A binder for this site on the twitching motility protein PilT from Persicobacter faces a mixed surface. Leucines and aromatic rings offer greasy patches to cover, but among them lie charged side chains that are costly to bury without a partner. All the structures and binding changes described here come from computation, and none has been measured.

The target sequence: MDRIFLDTNVVLDLLLKRKEFLTDAIRLFTLIEYKKIEAVVCPVTYTTASYFLSREKYQNQDELFTWLSILLKTAVVDGEIIQKALHSKFRDFEDSVQHQCAINEGCKVIITRNRKYFQHALLPVMLPKEYLASLEK

The starting binder, 85 residues long: DDDDDDEDKKERKKAFKKALRDFKRYSRELKAPFNPRRTALYKLLKLILEQDEKGDGGDDDDDDDDDDLDDDLDDDDDLDDLLDQ

Predicted complex (target, then binder):
């Protein structure tokens, strides 16, 4: 069973019903639900999601996050993770922290829609569609 | 304004109802051992869908009864789960 890391934007595709990406998100989450793959997120995913869901006036966010937390493993972020993120070549600090979480959790691949922001990653980086296609071969 | 928000909201709702049907279909393709309606993913998806129904503004016609909403109410799966030996 592969352990993968989900970039925050991939989780937001599902939560915000982003039409262009929803099909791939549902396929990923279906595999996660039935434990065909194991998915890890950074705690930042929840704080960022909380911000966007509040702007969309979502109700019952606590219940929504409870179910999400059952589906996804949340990485630990401590001072060592922060130190490593500060000394990386990443342009975006949040992405740097996510990258260090993925390494620390032993993830095999980072799933993101924006490969450019992960160009300095030390793990493979795939779009959701690319990862899903790789499973069918 | 005129219906732009309503049209976009209907499109998101319709796309998301399709996502629920896709989840049920993928569950069957994987020969999943559980009732999809009892899964964490189903509960999450239903909460997301309900946000459009509880958004600000009572939309004049949020509820399109002509779509395949009936698949969202999989009654037979719950019954099969209760009859599990």
């Amino acid at each position: 069973m592969d352990r993968i890391f989900l970039d925050t934007n991939v989780v937001l595709d599902l939560l915000l019903k982003r039409k262009e990406f929803l099909t791939d998100a549902i396929r990923l989450f279906t595999l996660i639900e039935y434990k065909k793959i194991e998915a890890v997120v950074c705690p930042v995913t929840y704080t960022t999601a909380s911000y966007f869901l509040s702007r969309e006036k979502y109700q019952n966010q606590d219940e929504l996050f409870t179910w999400l937390s059952i589906l996804l493993k949340t990485a630990v972020v401590d001072g060592e993770i922060i130190q490593k993120a500060l000394h990386s070549k990443f342009r975006d600090f949040e992405d740097s922290v996510q990258h260090q979480c993925a390494i620390n959790e032993g993830c095999k691949v980072i799933i993101t829609r924006n490969r450019k922001y992960f160009q300095h990653a030390l793990l493979p980086v795939m779009l959701p569609k690319e990862y899903l296609a790789s499973l069918e071969k | 304004d005129d219906d732009d928000d309503d049209e976009d909201k209907k499109e998101r709702k319709k796309a998301f109802k399709k996502a629920l049907r896709d989840f049920k279909r993928y569950s069957r393709e994987l020969k999943a051992p559980f009732n999809p309606r009892r899964t964490a993913l189903y509960k999450l998806l239903k909460l997301i869908l309900e946000q459009d129904e509880k958004g600000d503004g009572g939309d004049d016609d949020d509820d399109d009864d002509d779509d395949d909403l009936d698949d969202d109410l999989d009654d037979d799966d719950d019954l099969d789960d209760l009859l599990d030996q």

The binder meets the target with two helices and the loop between them. Each trial alters the parent, meaning the best design so far.

The first trial is D56A, at a binder loop aspartate with no lasting hold on the target. It is a probable wash. The alanine makes no steady contact either, so the interface presumably has little to gain or lose here.

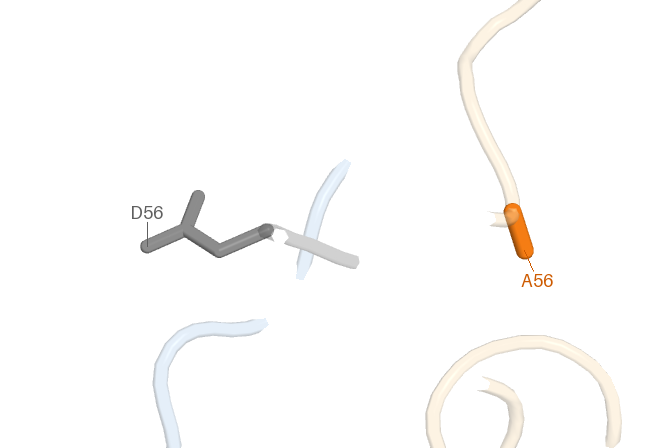
D56A, with the old binder laid onto the new pose and no target residue near enough to draw; close-ups show old side chains in gray, new ones in orange and target residues in blue. Each close-up shows one of several predicted models, with close polar atoms joined by dashes; the discussion ignores those that don't recur across predictions.

Next comes A40V+I48Y+D56S. In binder helix 2, Ala40 lies against the target's Trp67, Ile70 and Leu71, with a backbone hydrogen bond to Glu33, while Ile48 touches the target's Leu14, Leu15 and Lys17. Binder Asp56 is free. The trio produces essentially unaltered predicted binding. The valine keeps most of alanine's contacts, the tyrosine trades its old neighbors for the target's Tyr58, and the serine stays unengaged. Gains and losses may cancel.

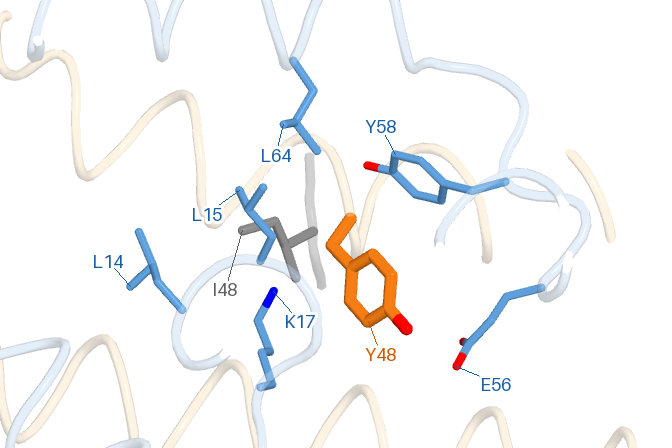
I48Y with target residues Leu14, Leu15, Lys17, Glu56, Tyr58 and Leu64.

A19F enlarges a helix 1 alanine that rests against the target's Leu22 and Ile26. The predicted outcome is a decline. The phenylalanine touches only Ile26, and the binder's nearby Phe16 loses the target's Lys17. A ring probably needs more room than this spot allows, even among hydrophobic neighbors.

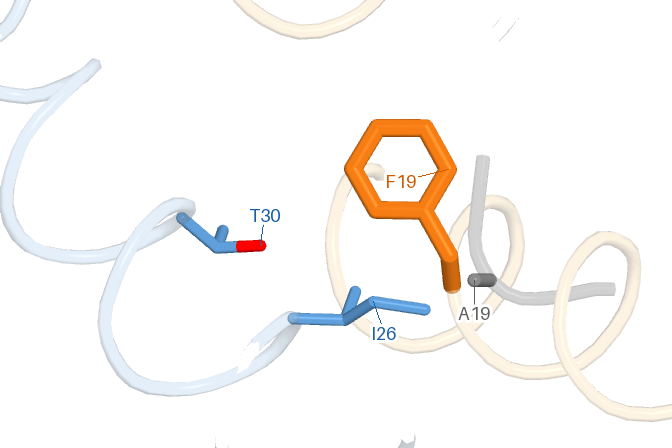
A19F, with the old binder laid onto the new pose, beside the target's Ile26 and Thr30.

L47Y replaces a helix 2 leucine that contacts the target's Glu63 and Leu64. Modelled binding is flat against the parent. The tyrosine keeps Leu64 and hydrogen bonds to the target backbone at Gln59 and Asn60, but those bonds may be worth little more than the ones to water that they replace.

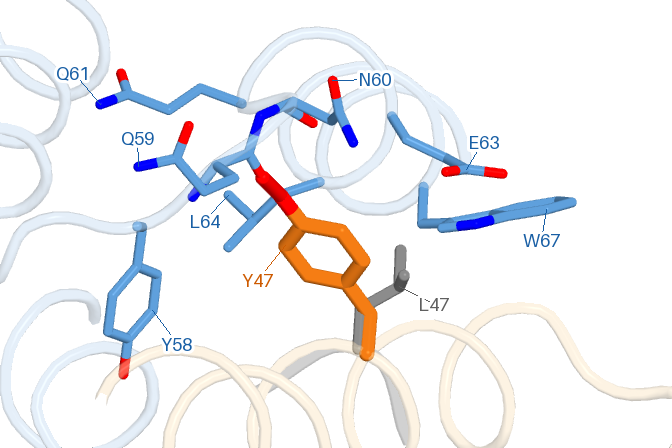
L47Y with the target's Tyr58, Gln59, Asn60, Glu63, Leu64 and Trp67.

Y26M+A32R+L44A spans both helices and the loop. Binder Tyr26 covers the target's Ile26, Arg27 and Thr30, Ala32 meets the target's Tyr34, and Leu44 sits against the target's Leu64 and Leu68. Predicted binding by this variant trails the parent's. The methionine gives up Ile26, the arginine still meets Tyr34, and the alanine only grazes Leu64 and Trp67. Lost hydrophobic contact is a plausible cause, though the blame cannot be pinned on one change.

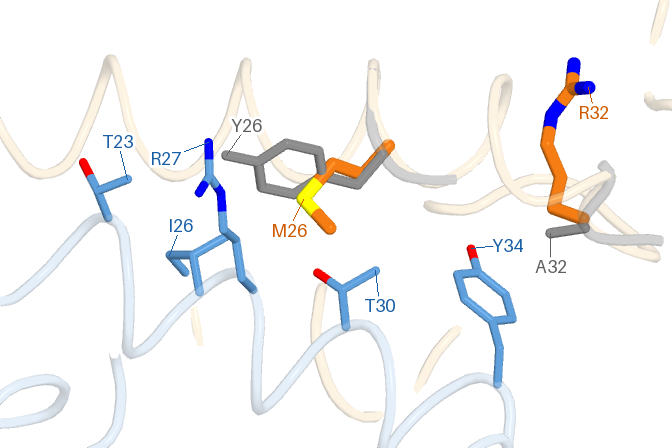
Y26M and A32R with the target's Thr23, Ile26, Arg27, Thr30 and Tyr34.

K43Y swaps out a helix 2 lysine that leans on the target's Trp67. The model registers no real change in binding. The tyrosine leans on the same ring, suggesting that either lysine's long chain or an aromatic face will serve.

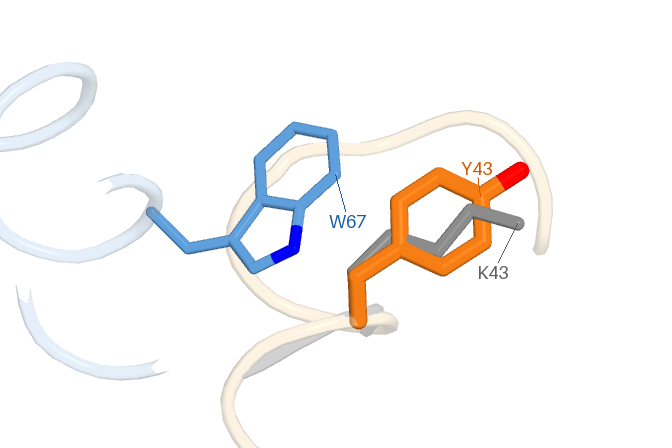
K43Y beside the target's Trp67.

L44R returns to the binder leucine that meets the target's Leu64 and Leu68. The result is a probable impairment, and a large one. The arginine forms a salt bridge with the target's Glu63 and touches Trp67, but leaves both leucines, while binder Ala40 loses the target's Trp67 and Ile70. An ion pair seems a poor substitute for filling this greasy patch, a reading that also fits the earlier variant with alanine here.

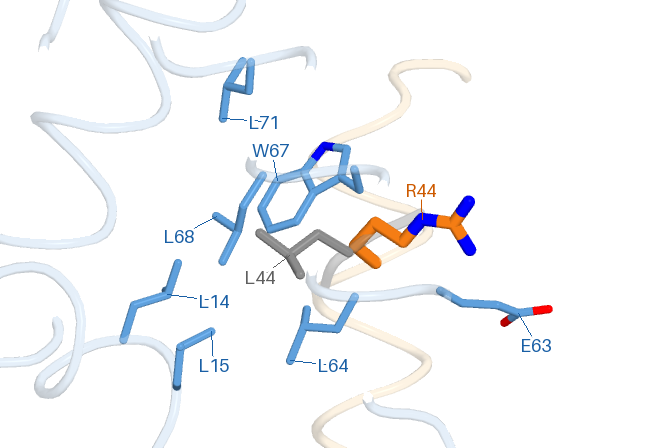
L44R among the target's Leu14, Leu15, Glu63, Leu64, Trp67, Leu68 and Leu71.

The next trial is F23W+Y26R+Q51F. Binder Phe23 lies on the target's Thr30 and Tyr34, and Tyr26 on its Ile26, Arg27 and Thr30. In helix 2, Gln51 touches the target's Tyr58 and Gln59 and hydrogen bonds to the latter's backbone. The combination produces much weaker predicted binding. The tryptophan hydrogen bonds to Thr30 but trades Tyr34 for Ile26. The arginine finds no stable partner, perhaps repelled by Arg27, and the phenylalanine meets the target's Glu56 and Tyr58 without the backbone bond. Any of these could contribute.

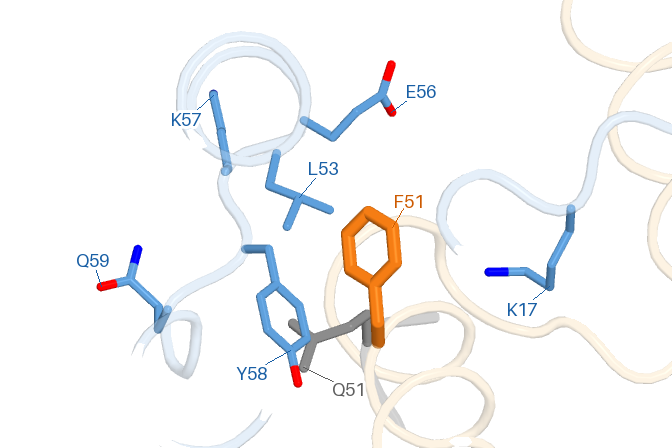
Q51F with the target's Lys17, Glu56, Lys57, Tyr58 and Gln59.

A40P+Q51E+D52Y alters both ends of helix 2. Binder Ala40 has its backbone bond to the target's Glu33, Gln51 has its bond to the target's Gln59, and Asp52 forms a salt bridge with the target's Lys17. The predicted outcome is no appreciable change. Proline, lacking a backbone NH, drops the Glu33 bond but keeps alanine's hydrophobic neighbors. The glutamate retains the Gln59 bond, and the tyrosine lies along Lys17. Neither lost interaction appears essential in this combination.

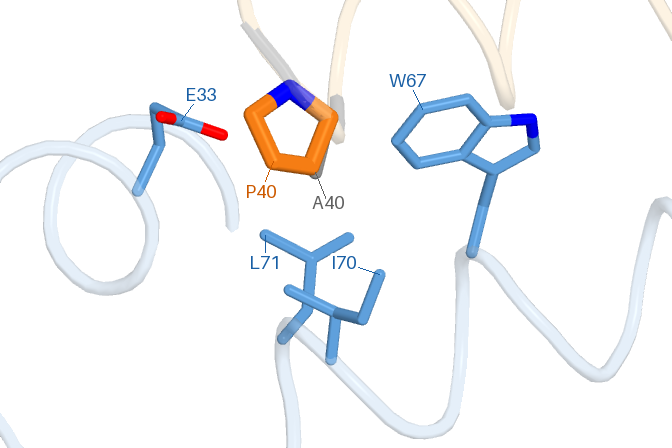
A40P with the target's Glu33, Trp67, Ile70 and Leu71.

L47A trims the binder leucine beside the target's Glu63 and Leu64. Computed binding stays level. The alanine still touches Glu63, and its backbone hydrogen bonds to the target's Asn60. With both larger and smaller residues tolerated, this side chain probably carries little of the load.

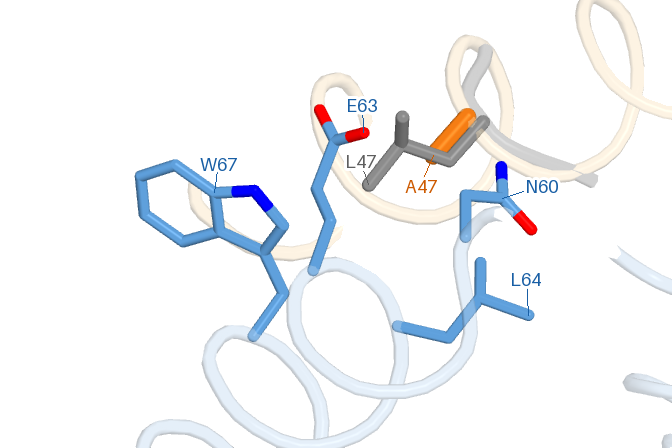
L47A with the target's Asn60, Glu63, Leu64 and Trp67.

T39S removes a methyl group from the binder loop just before helix 2, where threonine touches the target's Glu33 and Tyr34. Predicted binding surpasses the parent's, and this variant becomes the new parent. The serine hydrogen bonds to Glu33. Elsewhere, binder Phe23 reaches Glu33 too, binder Glu29 pairs with the target's Arg27, and binder Ile48 gains the target's Leu64. Threonine also has a hydroxyl, so the likely advantage is that serine's is freer to point at the carboxylate.

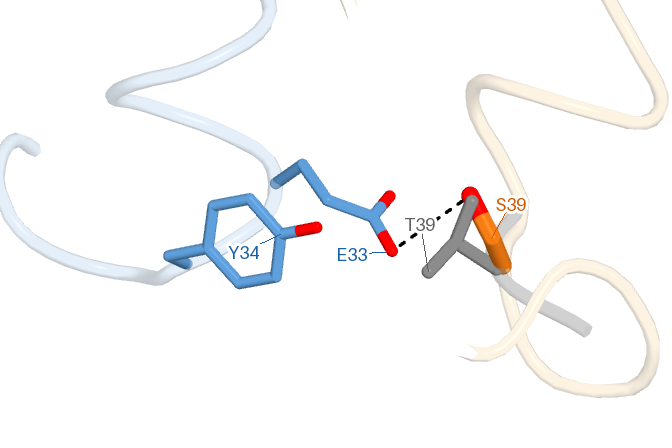
T39S beside the target's Glu33 and Tyr34.

F16T+D22E+Q51E follows. In this parent, binder Phe16 has no lasting target contact, Asp22 in helix 1 just brushes the target's Thr23 and Ile26, and Gln51 touches the target's Tyr58. The model reports an increase in binding, and all three changes carry forward. The threonine hydrogen bonds to the target's Lys17. The longer Glu22 lies against Thr23 and Ile26 and forms a salt bridge with the target's Arg27, which binder Glu29 releases. Glu51 hydrogen bonds to the target backbone at Gln59 and Asn60. Better polar pairing is the likely explanation, but no change is tested alone, and Q51E was also part of an earlier neutral combination.

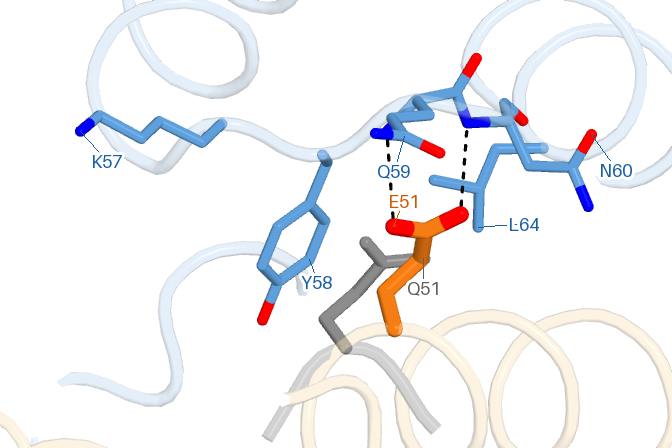
Q51E with the target's Lys57, Tyr58, Gln59, Asn60 and Leu64.

A32I enlarges the binder loop alanine next to the target's Tyr34. It is probably a wash. The isoleucine meets the same ring and nothing new, so its extra bulk may mostly face solvent.

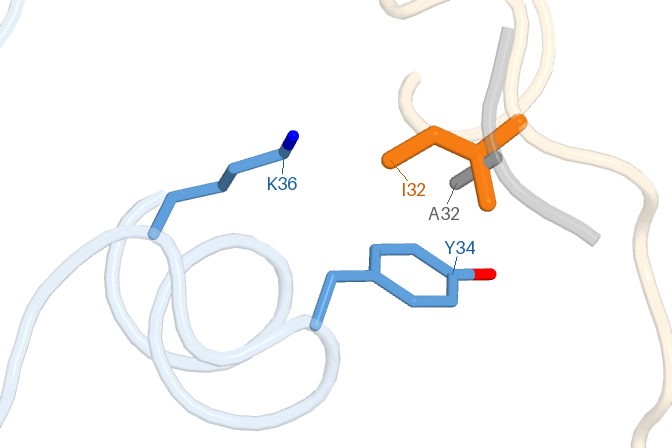
A32I beside the target's Tyr34 and Lys36.

S27T alters a helix 1 serine that touches and hydrogen bonds to the target's Tyr34. It leaves predicted binding much as it was. The threonine keeps the contact without the bond, while the backbone of binder Pro33 picks up a bond to Tyr34, possibly compensating.

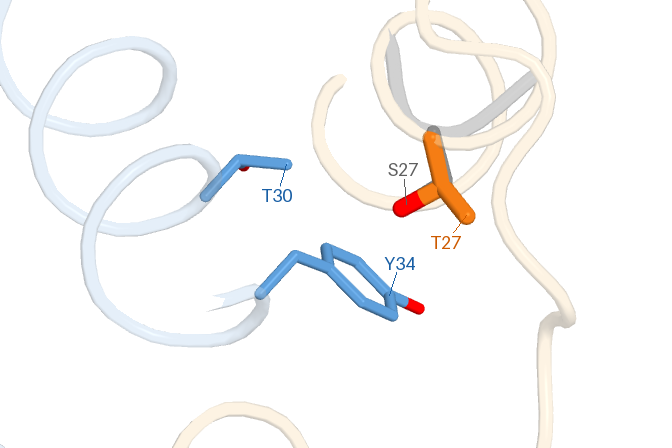
S27T with the target's Thr30 and Tyr34.

A40K puts a charge where the binder's alanine meets the target's Glu33, Trp67, Ile70 and Leu71. The computed outcome is little or no change. The lysine preserves all those contacts, including the backbone bond. Its hydrocarbon stem can presumably cover the patch while its charged tip stays in water.

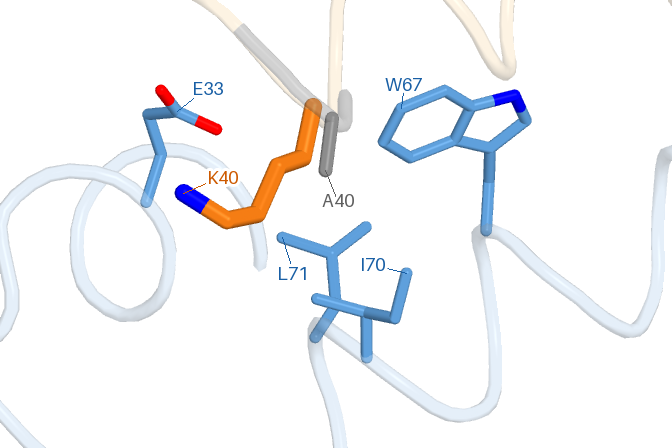
A40K with the target's Glu33, Trp67, Ile70 and Leu71.

A40P, now on its own, replaces the same alanine with its backbone bond to the target's Glu33. Modelled binding is flat relative to the parent. The bond disappears again, while contact with the target's Trp67, Ile70 and Leu71 remains. Proline often suits the first turn of a helix, which may offset the loss.

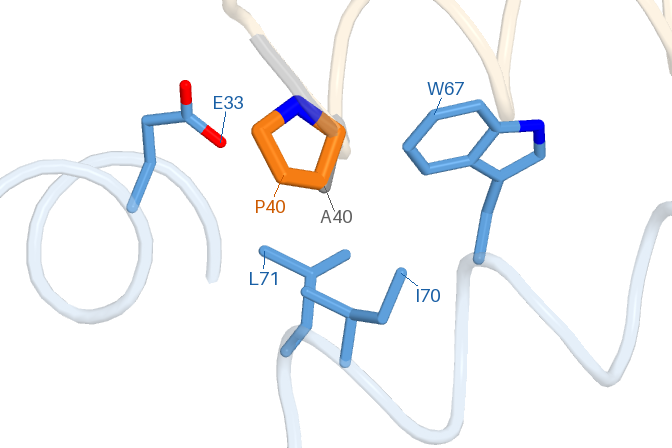
A40P alone, with the target's Glu33, Trp67, Ile70 and Leu71.

D84E lengthens an aspartate in the binder's acidic tail, which has no settled contact with the target. Predicted binding resembles the parent's. The glutamate is equally unattached and carries the same charge, so little effect would be expected.

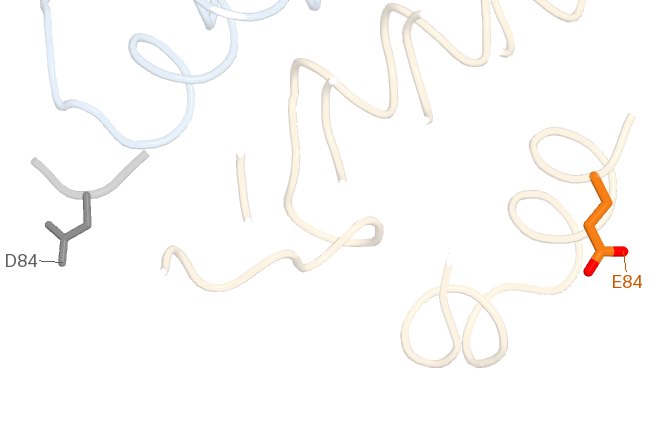
D84E, with the old binder laid onto the new pose and no target residue close enough to draw.

In F23H+R38V+K43L, the outgoing binder residues are Phe23, against the target's Thr30, Glu33 and Tyr34; Arg38, a loop residue skimming the target's Glu33; and Lys43, on the target's Trp67. The prediction is a decrease in binding. The histidine hydrogen bonds to Thr30 and Glu33, the valine remains marginal, and the leucine keeps Trp67. The new bonds may not repay the cost of burying a more polar ring, though the other changes could also be responsible.

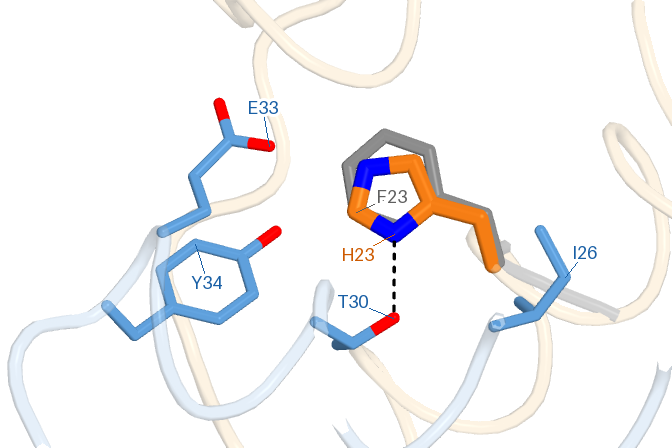
F23H with the target's Ile26, Thr30, Glu33 and Tyr34.

The best design overall carries F16T+D22E+T39S+Q51E. It is predicted to bind far better than the starting binder, and its modelled interface is a confident one.

Its sequence: DDDDDDEDKKERKKATKKALREFKRYSRELKAPFNPRRSALYKLLKLILEEDEKGDGGDDDDDDDDDDLDDDLDDDDDLDDLLDQ

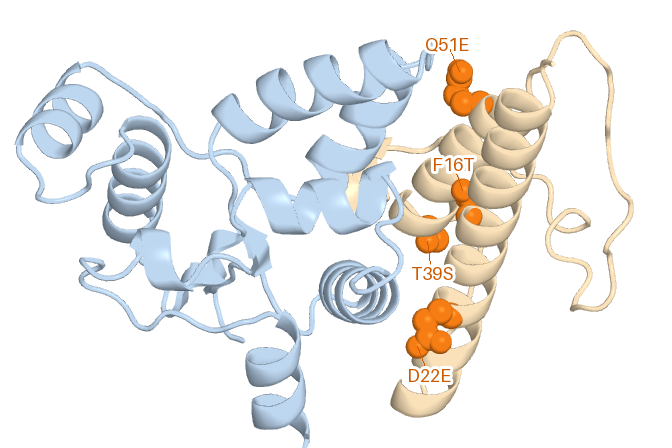
The final complex, with the target in pale blue, the binder in pale orange and the side chains that differ from the start as orange spheres.

For this target, the predictions favor a hydrophobic center with well-matched polar groups around it. On the binder, that means leucine at 44 against the target's Leu15 and Leu64, and a small residue at 19 against its Leu22 and Ile26. Binder Leu41, Leu45 and Ile48 extend the greasy surface, though none was varied alone. Phe23 and Tyr26 look worth keeping over the helix bearing the target's Thr30, since every variant replacing either fared worse, always alongside other changes.

Among polar groups, the clearest predicted preference is serine at binder position 39, bonding to the target's Glu33. Binder Thr16, Glu22 and Glu51 are favored as a set, facing the target's Lys17, Arg27 and the backbone of Gln59 and Asn60, respectively. Binder positions 27, 32, 40, 43 and 47 accept the substitutions tried singly, and 56 and 84 appear to be bystanders. The predictions argue against a bulky ring at 19, against arginine at 44, and against giving up hydrophobic contact at the center for a new salt bridge or hydrogen bond.